Side chains at the interface of a nanobody and a Fat 4 cadherin domain

The binder covers a surface made of the target's N-terminal stretch and the neighbouring strands, where leucine, methionine and alanine side chains lie among scattered charges. The target is a cadherin domain of human protocadherin Fat 4, and the binder is a 118-residue nanobody. All structures and binding outcomes here come from computation, and none has been measured.

Target sequence: PTDMLDLTVEENIGDGSKIMQLTAMDADEGANALVTYTIISGADDSFRIDPESGDLIATRRLDRERRSKYSLLVRADDGLQSSDMRINITVSDVNDHTPKF

Starting nanobody: QVQLVESGGGLVRPGGSLRLSCAASGSISSNYNMGWYRQAPGKQRELVARIFRSGFLAYADSVKGRFTISRDNAKNAVYLQMNSLKPEDTAVYYCNATNNGYGYEIYWGQGTQVTVSS

Predicted complex (target, then binder):
């Protein structure tokens, strides 16, 4: 099964905001192996991933009333193998002091 | 039943380092994904770092380059090396374990306090 990461991002995060970095460790070939990252599906023009660094970046201001949940399928490819990760993003209210679990 | 126990938290000056440990007990396998989340007063719990059984690592942008997650599958443990600590890193840090098999499982520890202050 595909690995999943669940995360929450506050609404009003702006265009260009960095959210997280995803990295895939190359096995026995060492740390210098090149890995290319792509979003296969689910971005809805709201996210991109830097193909070299794995930085996940918002490409528009996130607005909970427009869309509160995203499910991104991200692929890491080292030229020999590829691995997929599903990143589930929930957009939350700004200044919400209610605890979330 | 899986239980997660965090340790290694404490008070440290800015620029210092801490190493958090999370030991898993009970019926756990190397197929669990593990990681760290944190929650500061008045804020939502946020991702810090995760290490996946597939070899993926995930880091929050705010900690990349400063924190390193690792695991020891023989000990069913995960670690978070925290370097160059800042006051903004002050929070309760929670260990998390998930298994994305047929009956998606999620477990949380009770947390360990990290305080970064002069």

Residues are numbered sequentially along each chain, with no antibody numbering scheme. At the start, the backbone of the binder's CDR2 loop pairs with the target strand running from Gln21 to Met25, while CDR1, CDR3 and the framework add contacts around it. Each variant is compared with the reference, the best design up to that point.

1. What happens with Phe52→Leu + Gly55→Thr, both in the binder's CDR2? Predicted affinity is far lower, and the starting design remains the reference. Phe52 lies against target Asp3, Met4, Leu5 and Met85, and Gly55 makes a backbone hydrogen bond with target Met25. The variant cannot be placed on the target with confidence. Leucine may fill the greasy patch less well than a ring, or branched threonine may strain the backbone, but the two effects cannot be separated.

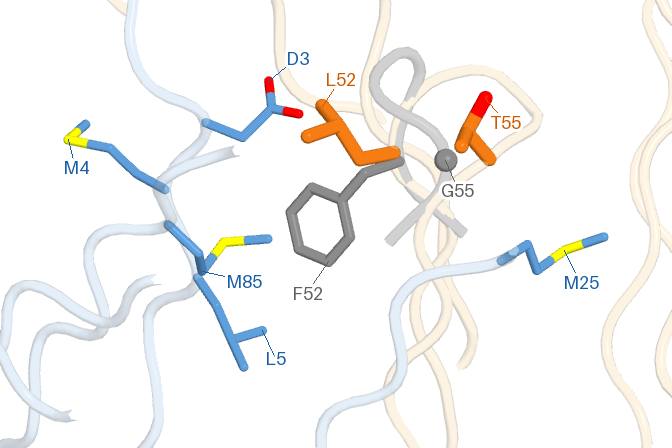
Phe52→Leu + Gly55→Thr laid onto the earlier pose near target Asp3, Met4, Leu5, Met25 and Met85, with old side chains gray, new ones orange and target residues blue. Each close-up shows one of several predicted models, with close polar atoms joined by dashes; some don't hold up in repeat predictions, and the text doesn't count them.

2. Does Gly101→Thr in CDR3 make a difference? The variant ranks higher and becomes the reference. Neither glycine nor threonine holds a steady contact with the target, so contacts do not explain the gain. Replacing a flexible glycine may help the loop settle into one shape.

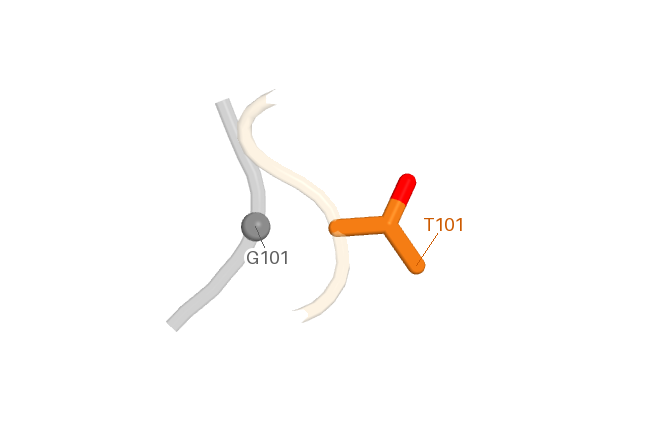
Gly101→Thr in the binder, with no target residue close enough to be drawn.

3. How does Tyr59→His, at the end of CDR2, fare? Computed binding goes up, and the edit is carried forward. Both residues make the same backbone-to-backbone hydrogen bond with target Gln21. That bond does not involve the side chain, which leaves the advantage of the smaller ring unexplained.

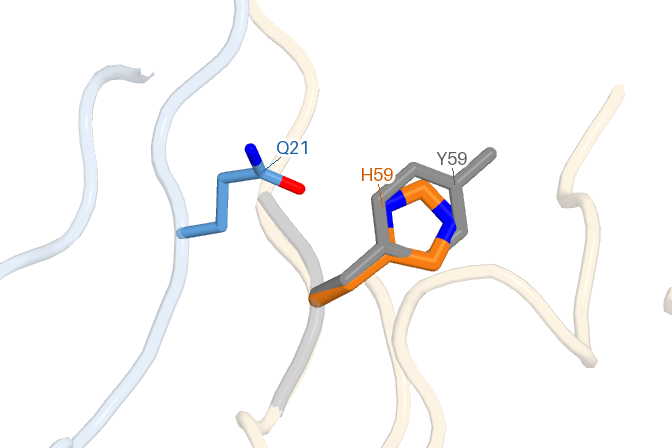
Tyr59→His beside target Gln21.

4. What comes of Leu57→Ile, a swap between isomers in CDR2? The modelled interaction gets much weaker, so leucine stays. Both residues bond to the backbone of target Thr23 and rest against target Met25, and the contacts reveal no cause. Isoleucine branches at the carbon next to the backbone, the beta carbon, and may fit less comfortably against the methionine.

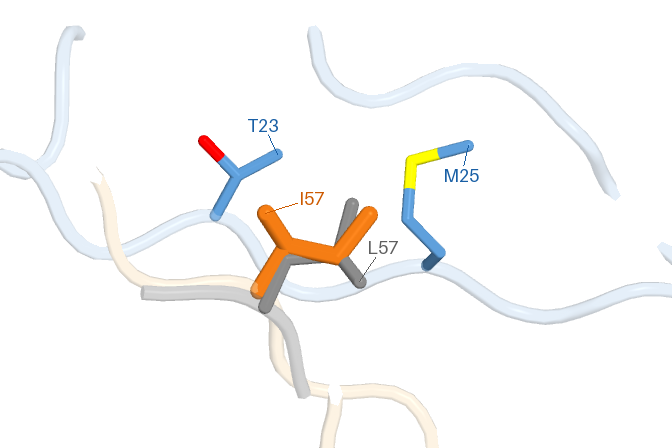
Leu57→Ile beside target Thr23 and Met25.

5. What about Phe56→Ser + Leu57→Thr, two small polar residues in CDR2? This variant ranks far lower and is dropped. In the reference, Phe56 sits among target Leu22, Ala24, Ala76, Ser83, Asp84 and Met85, and Leu57 covers target Met25. After the edits, no reliable bound arrangement emerges. Losing so much nonpolar surface is a likely cause, though the share of each edit is unknown.

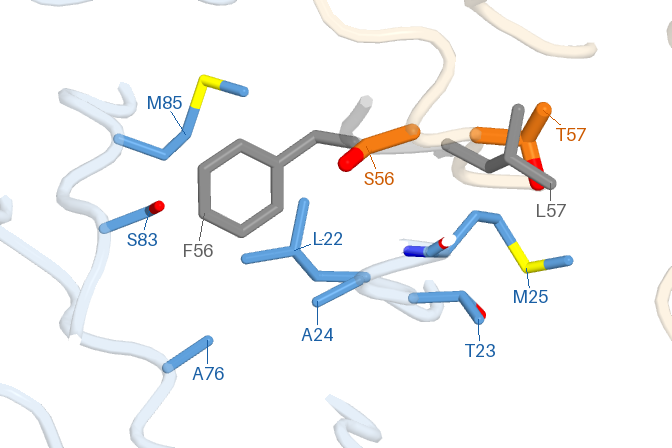
Phe56→Ser + Leu57→Thr laid onto the earlier pose, among target Leu22, Thr23, Ala24, Met25, Ala76, Ser83 and Met85.

6. How does the binder respond to Arg50→Tyr + Gly55→Arg in CDR2? Predicted affinity is higher, and both edits join the reference. Tyr50 meets target Leu5 as the arginine did, now offering an uncharged ring to a nonpolar partner. Arg55 keeps glycine's backbone bond with target Met25 and adds packing against target Ala24, Met25 and Gln81, a salt bridge to Asp78 and a hydrogen bond to Ser83. Either edit could carry the gain. Of Arg55's contacts, only those with Met25 persist in the next reference, so the salt bridge deserves little weight.

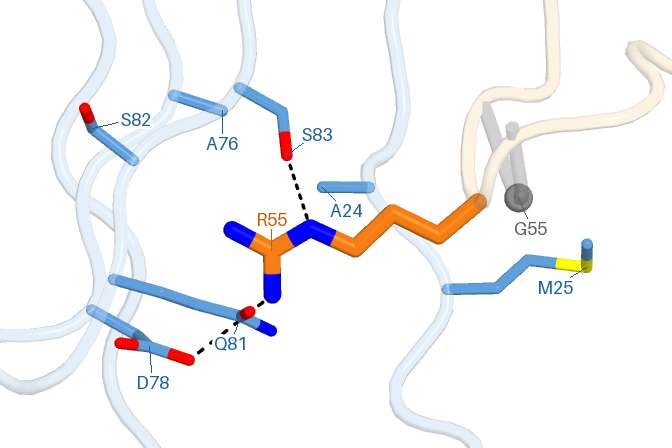
Gly55→Arg with target Ala24, Met25, Asp78, Gln81 and Ser83.

7. What is the effect of Ser54→Val in CDR2? The modelled interaction gets stronger, making this the new reference. Serine's hydrogen bond to target Asp3 gives way to valine packing against target Ser83 and Met85. Elsewhere, binder Asn33, Tyr37 and Leu47 gain packing on target Asp3, Asp6 and Leu7 respectively, while binder Phe56 loses touch with target Leu22 and Asp84. A compact nonpolar group beside the methionine seems to be worth more than the hydrogen bond.

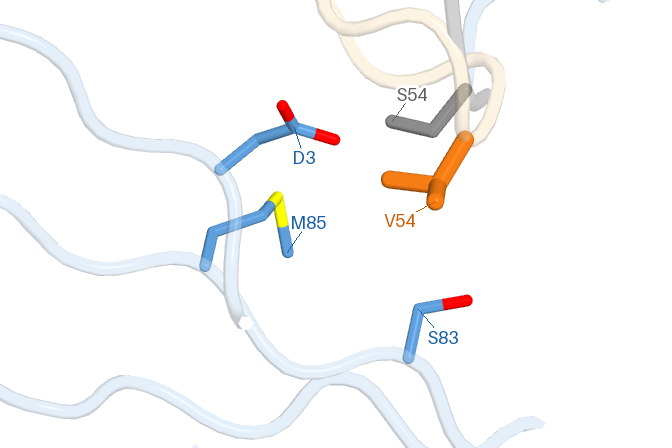
Ser54→Val with target Asp3, Ser83 and Met85.

8. Where does Tyr50→Met + Leu57→Tyr, again in CDR2, leave the design? Computed binding goes down, and neither edit is kept. Met50 only grazes target Leu5, where the tyrosine sat firmly. Tyr57 retains the backbone bond with target Thr23 but no longer covers Met25, and binder Ile51 also loses that methionine. Both edited sites give up nonpolar contact, so either could be responsible.

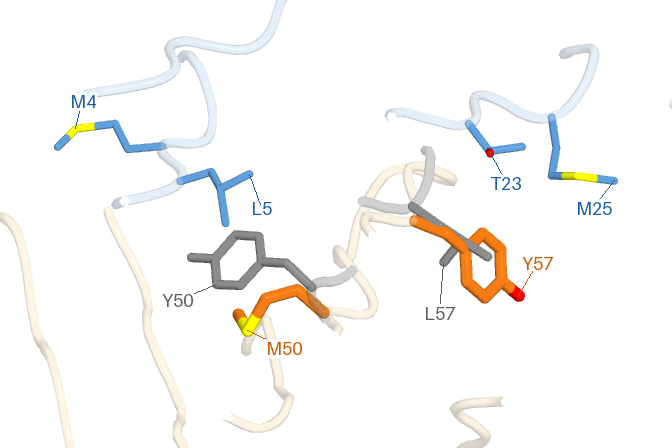
Tyr50→Met + Leu57→Tyr near target Met4, Leu5, Thr23 and Met25.

9. How does Val54→Gln compare with the reference? It ranks lower, and valine is retained. The glutamine leaves target Ser83 and Met85 and merely brushes Met25, from which binder Ile51 and Arg55 lose their packing. Both polar residues tried at position 54, serine and glutamine, rank below valine, suggesting that the site suits a short hydrophobic side chain.

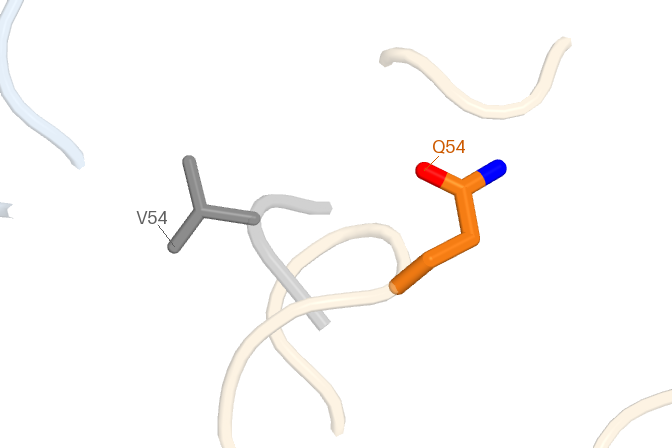
Val54→Gln, with the old binder laid onto the new pose and no target residue close enough to be drawn.

10. What results from Arg55→Leu + Thr101→Leu, one edit in CDR2 and one in CDR3? Predicted affinity is lower, so the reference is unchanged. Leu55 preserves the backbone bond and packing with target Met25 and also reaches Ala27. Position 101 hardly meets target Pro1 with either side chain. Meanwhile, binder Leu47, Ile51 and Val54 lose contact with target Leu7, Met25 and Ser83 respectively. Those losses may outweigh the local gain, but cannot be assigned to one edit.

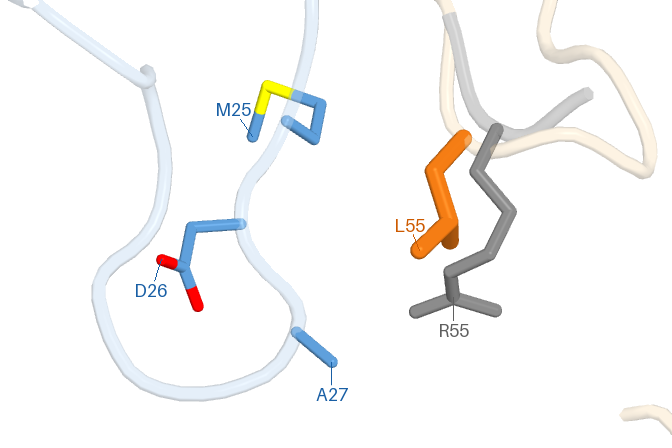
Arg55→Leu near target Met25, Asp26 and Ala27.

11. What does Tyr50→Trp + Leu57→Met do in CDR2? Computed binding stays about level, and the reference is kept. Trp50 still lies on target Leu5 and adds a hydrogen bond to the backbone of target Met4. Met57 matches leucine's contacts with target Thr23 and Met25, although binder Arg55 loses its packing on Met25. A larger ring at 50 and a flexible nonpolar chain at 57 appear acceptable together, though a gain from one could mask a loss from the other.

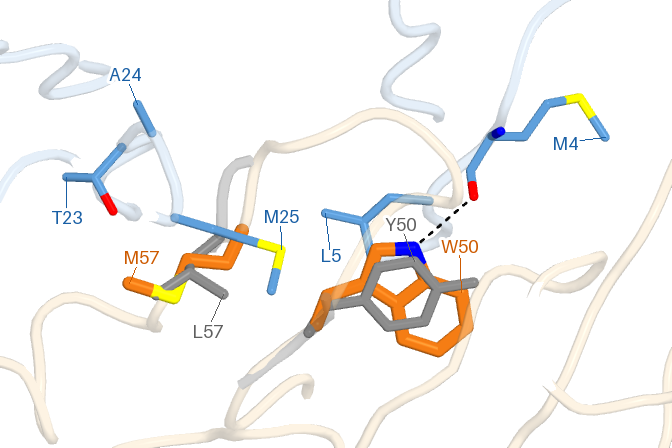
Tyr50→Trp + Leu57→Met with target Met4, Leu5, Thr23, Ala24 and Met25.

12. What happens when Leu57→Asp puts a charge in CDR2? Computed binding drops steeply, and the edit is discarded. The backbone bond with target Thr23 survives, but both position 57 and binder Ile51 stop packing against target Met25. Aspartate is shaped somewhat like leucine, yet its carboxylate prefers water and probably makes a poor cover for a methionine. The backbone bond alone appears insufficient.

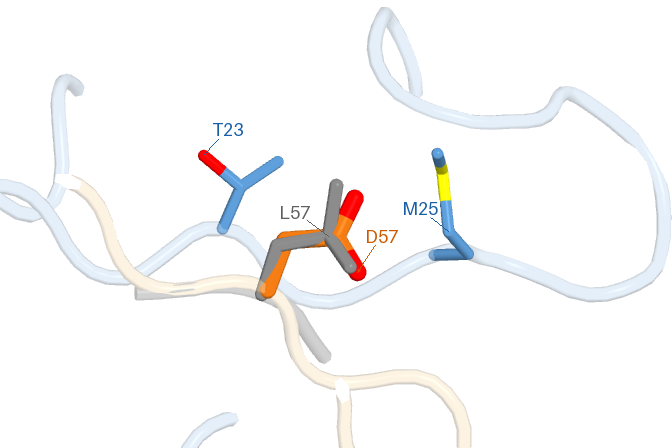
Leu57→Asp beside target Thr23 and Met25.

13. How does the design take Phe56→Val in the middle of CDR2? The modelled interaction becomes far weaker, and phenylalanine stays. In the reference, the ring nestles among target Thr23, Ala24, Val35, Tyr37, Ala76, Ser83 and Met85. Valine reaches only Met85, the binder shifts on the target, and binder Ile51, Val54 and Asp61 lose packing too. Being hydrophobic is apparently not enough here, as the pocket seems to need a side chain large enough to fill it.

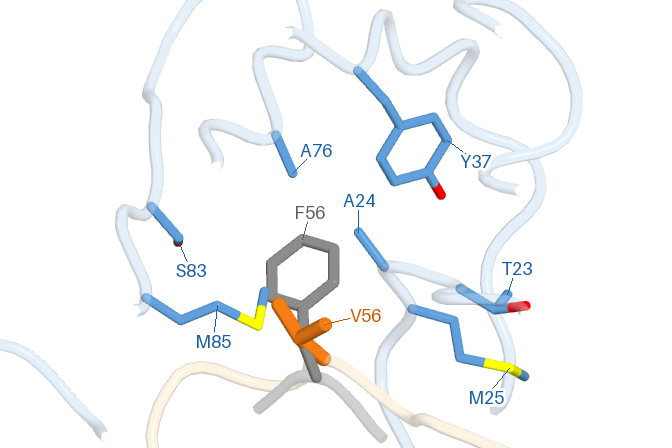
Phe56→Val among target Thr23, Ala24, Met25, Tyr37, Ala76, Ser83 and Met85.

14. What does the bulkier Leu57→Trp bring? The variant ranks lower and is set aside. Tryptophan keeps both the backbone bond with target Thr23 and the packing on Met25. However, binder Val54 comes away from target Ser83 and Met85, and binder Asn33 no longer packs against target Asp3. The large ring may fit only by displacing other parts of the interface.

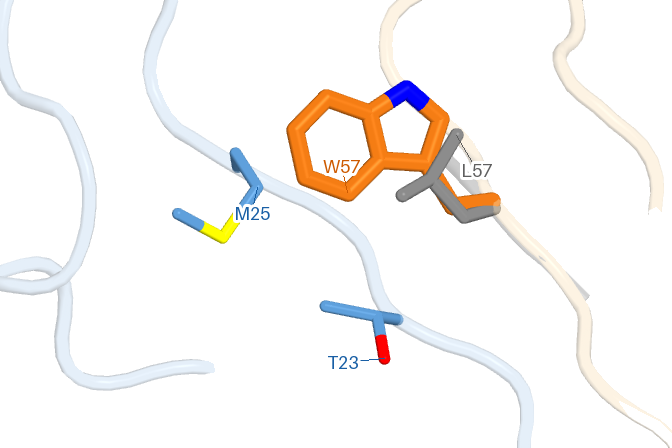
Leu57→Trp beside target Thr23 and Met25.

15. What is the outcome of Asn33→Arg in CDR1? Predicted affinity is much lower, so asparagine remains. Asn33 both hydrogen-bonds to target Asp3 and packs against it, whereas the arginine variant yields no trustworthy complex. Opposite charges might seem a natural match, but binder Arg53 already forms a salt bridge with Asp3. Another long, positive side chain may simply not fit.

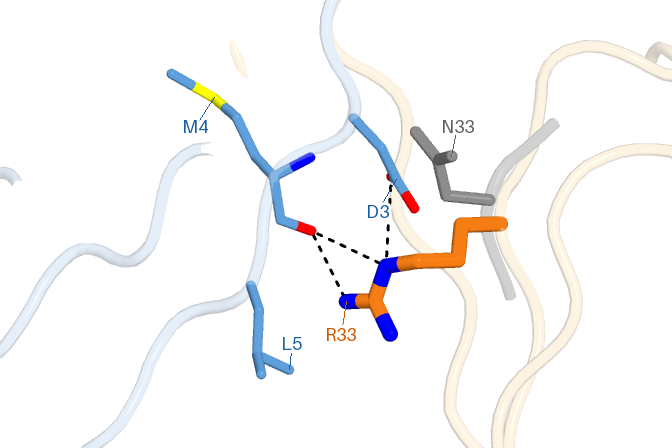
Asn33→Arg near target Asp3, Met4 and Leu5.

16. How does Arg55→Val in CDR2 turn out? Computed binding goes down sharply, and the reference keeps arginine. Valine maintains the backbone bond with target Met25 but loses the packing against it. Binder Asn33, Tyr37 and Leu47 also lose packing on target Asp3, Asp6 and Leu7. Missing side-chain contact is unlikely to be the whole story, since glycine serves here in earlier references. Beta branching may distort this part of the loop, which would also fit the threonine in variant 1.

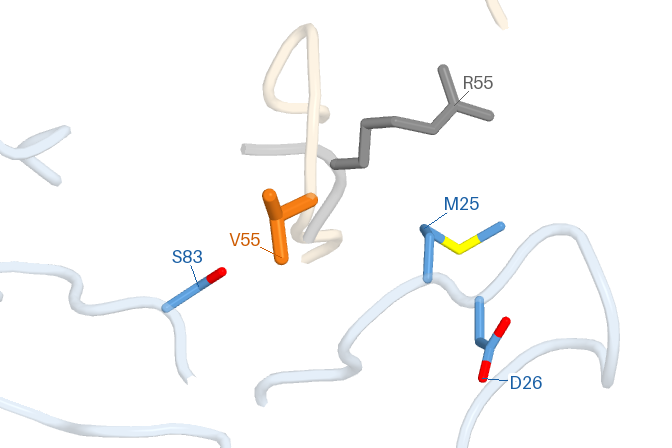
Arg55→Val near target Met25, Asp26 and Ser83.

17. What follows from enlarging a CDR2 ring with Phe52→Trp? The variant ranks far lower and is not adopted. Phe52 packs against target Leu5, Leu22 and Met85. Tryptophan keeps Leu5 and Met85 but trades Leu22 for Asp3, while binder Asn33, Ile51 and Val54 lose packing on target Asp3, Met25 and Ser83. The wider ring probably cannot sit as deeply in the nonpolar patch and unsettles its neighbours.

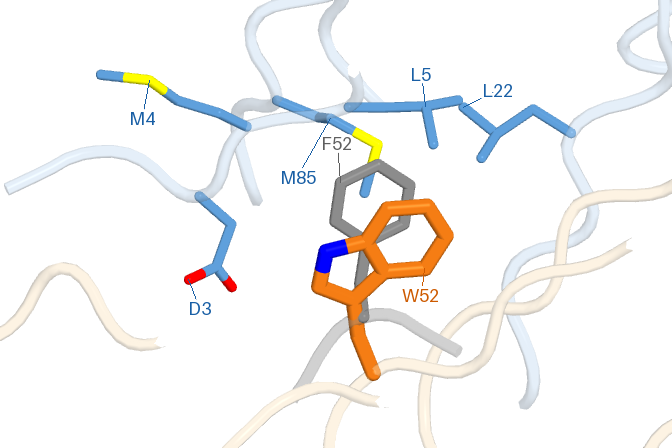
Phe52→Trp with target Asp3, Met4, Leu5, Leu22 and Met85.

The best design overall is variant 7, which carries Arg50→Tyr + Ser54→Val + Gly55→Arg + Tyr59→His + Gly101→Thr. It ranks far higher than the starting nanobody, and its interface is predicted with confidence.

Final nanobody: QVQLVESGGGLVRPGGSLRLSCAASGSISSNYNMGWYRQAPGKQRELVAYIFRVRFLAHADSVKGRFTISRDNAKNAVYLQMNSLKPEDTAVYYCNATNNTYGYEIYWGQGTQVTVSS

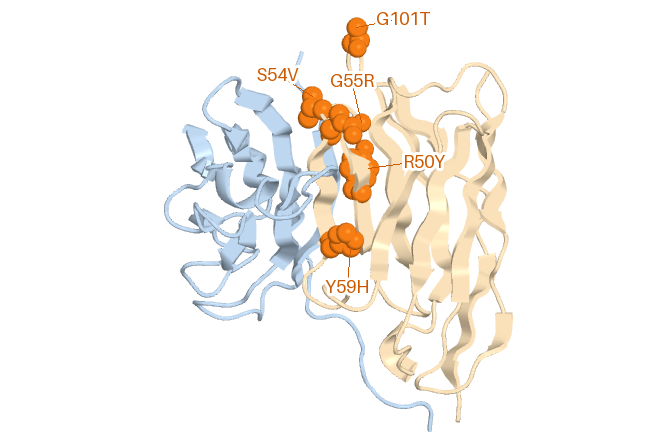
The whole final complex, with the target pale blue, the binder pale orange and the side chains that differ from the start as orange spheres.

On this target, the predictions favor a CDR2 that pairs backbone to backbone with target Gln21, Thr23 and Met25 and is anchored by closely fitted nonpolar side chains. Binder position 56 wants a large ring, phenylalanine, for the pocket lined by target Ala24, Val35, Tyr37, Ala76 and Met85. Position 52 does best with phenylalanine against target Leu5, Leu22 and Met85, and position 54 with a small hydrophobic valine beside Ser83 and Met85. Leucine, or possibly methionine, suits position 57 over target Met25. A ring at 50 and arginine at 55 are favored as a pair, and the short, polar Asn33 suits target Asp3. His59 and Thr101 also help predicted binding, for reasons the contacts leave open.

The predictions argue against shrinking position 56, enlarging position 52, and placing a polar side chain at 54 or arginine at 33. They also disfavor a negative charge or a bulky ring at 57, and beta-branched residues at either 55 or 57.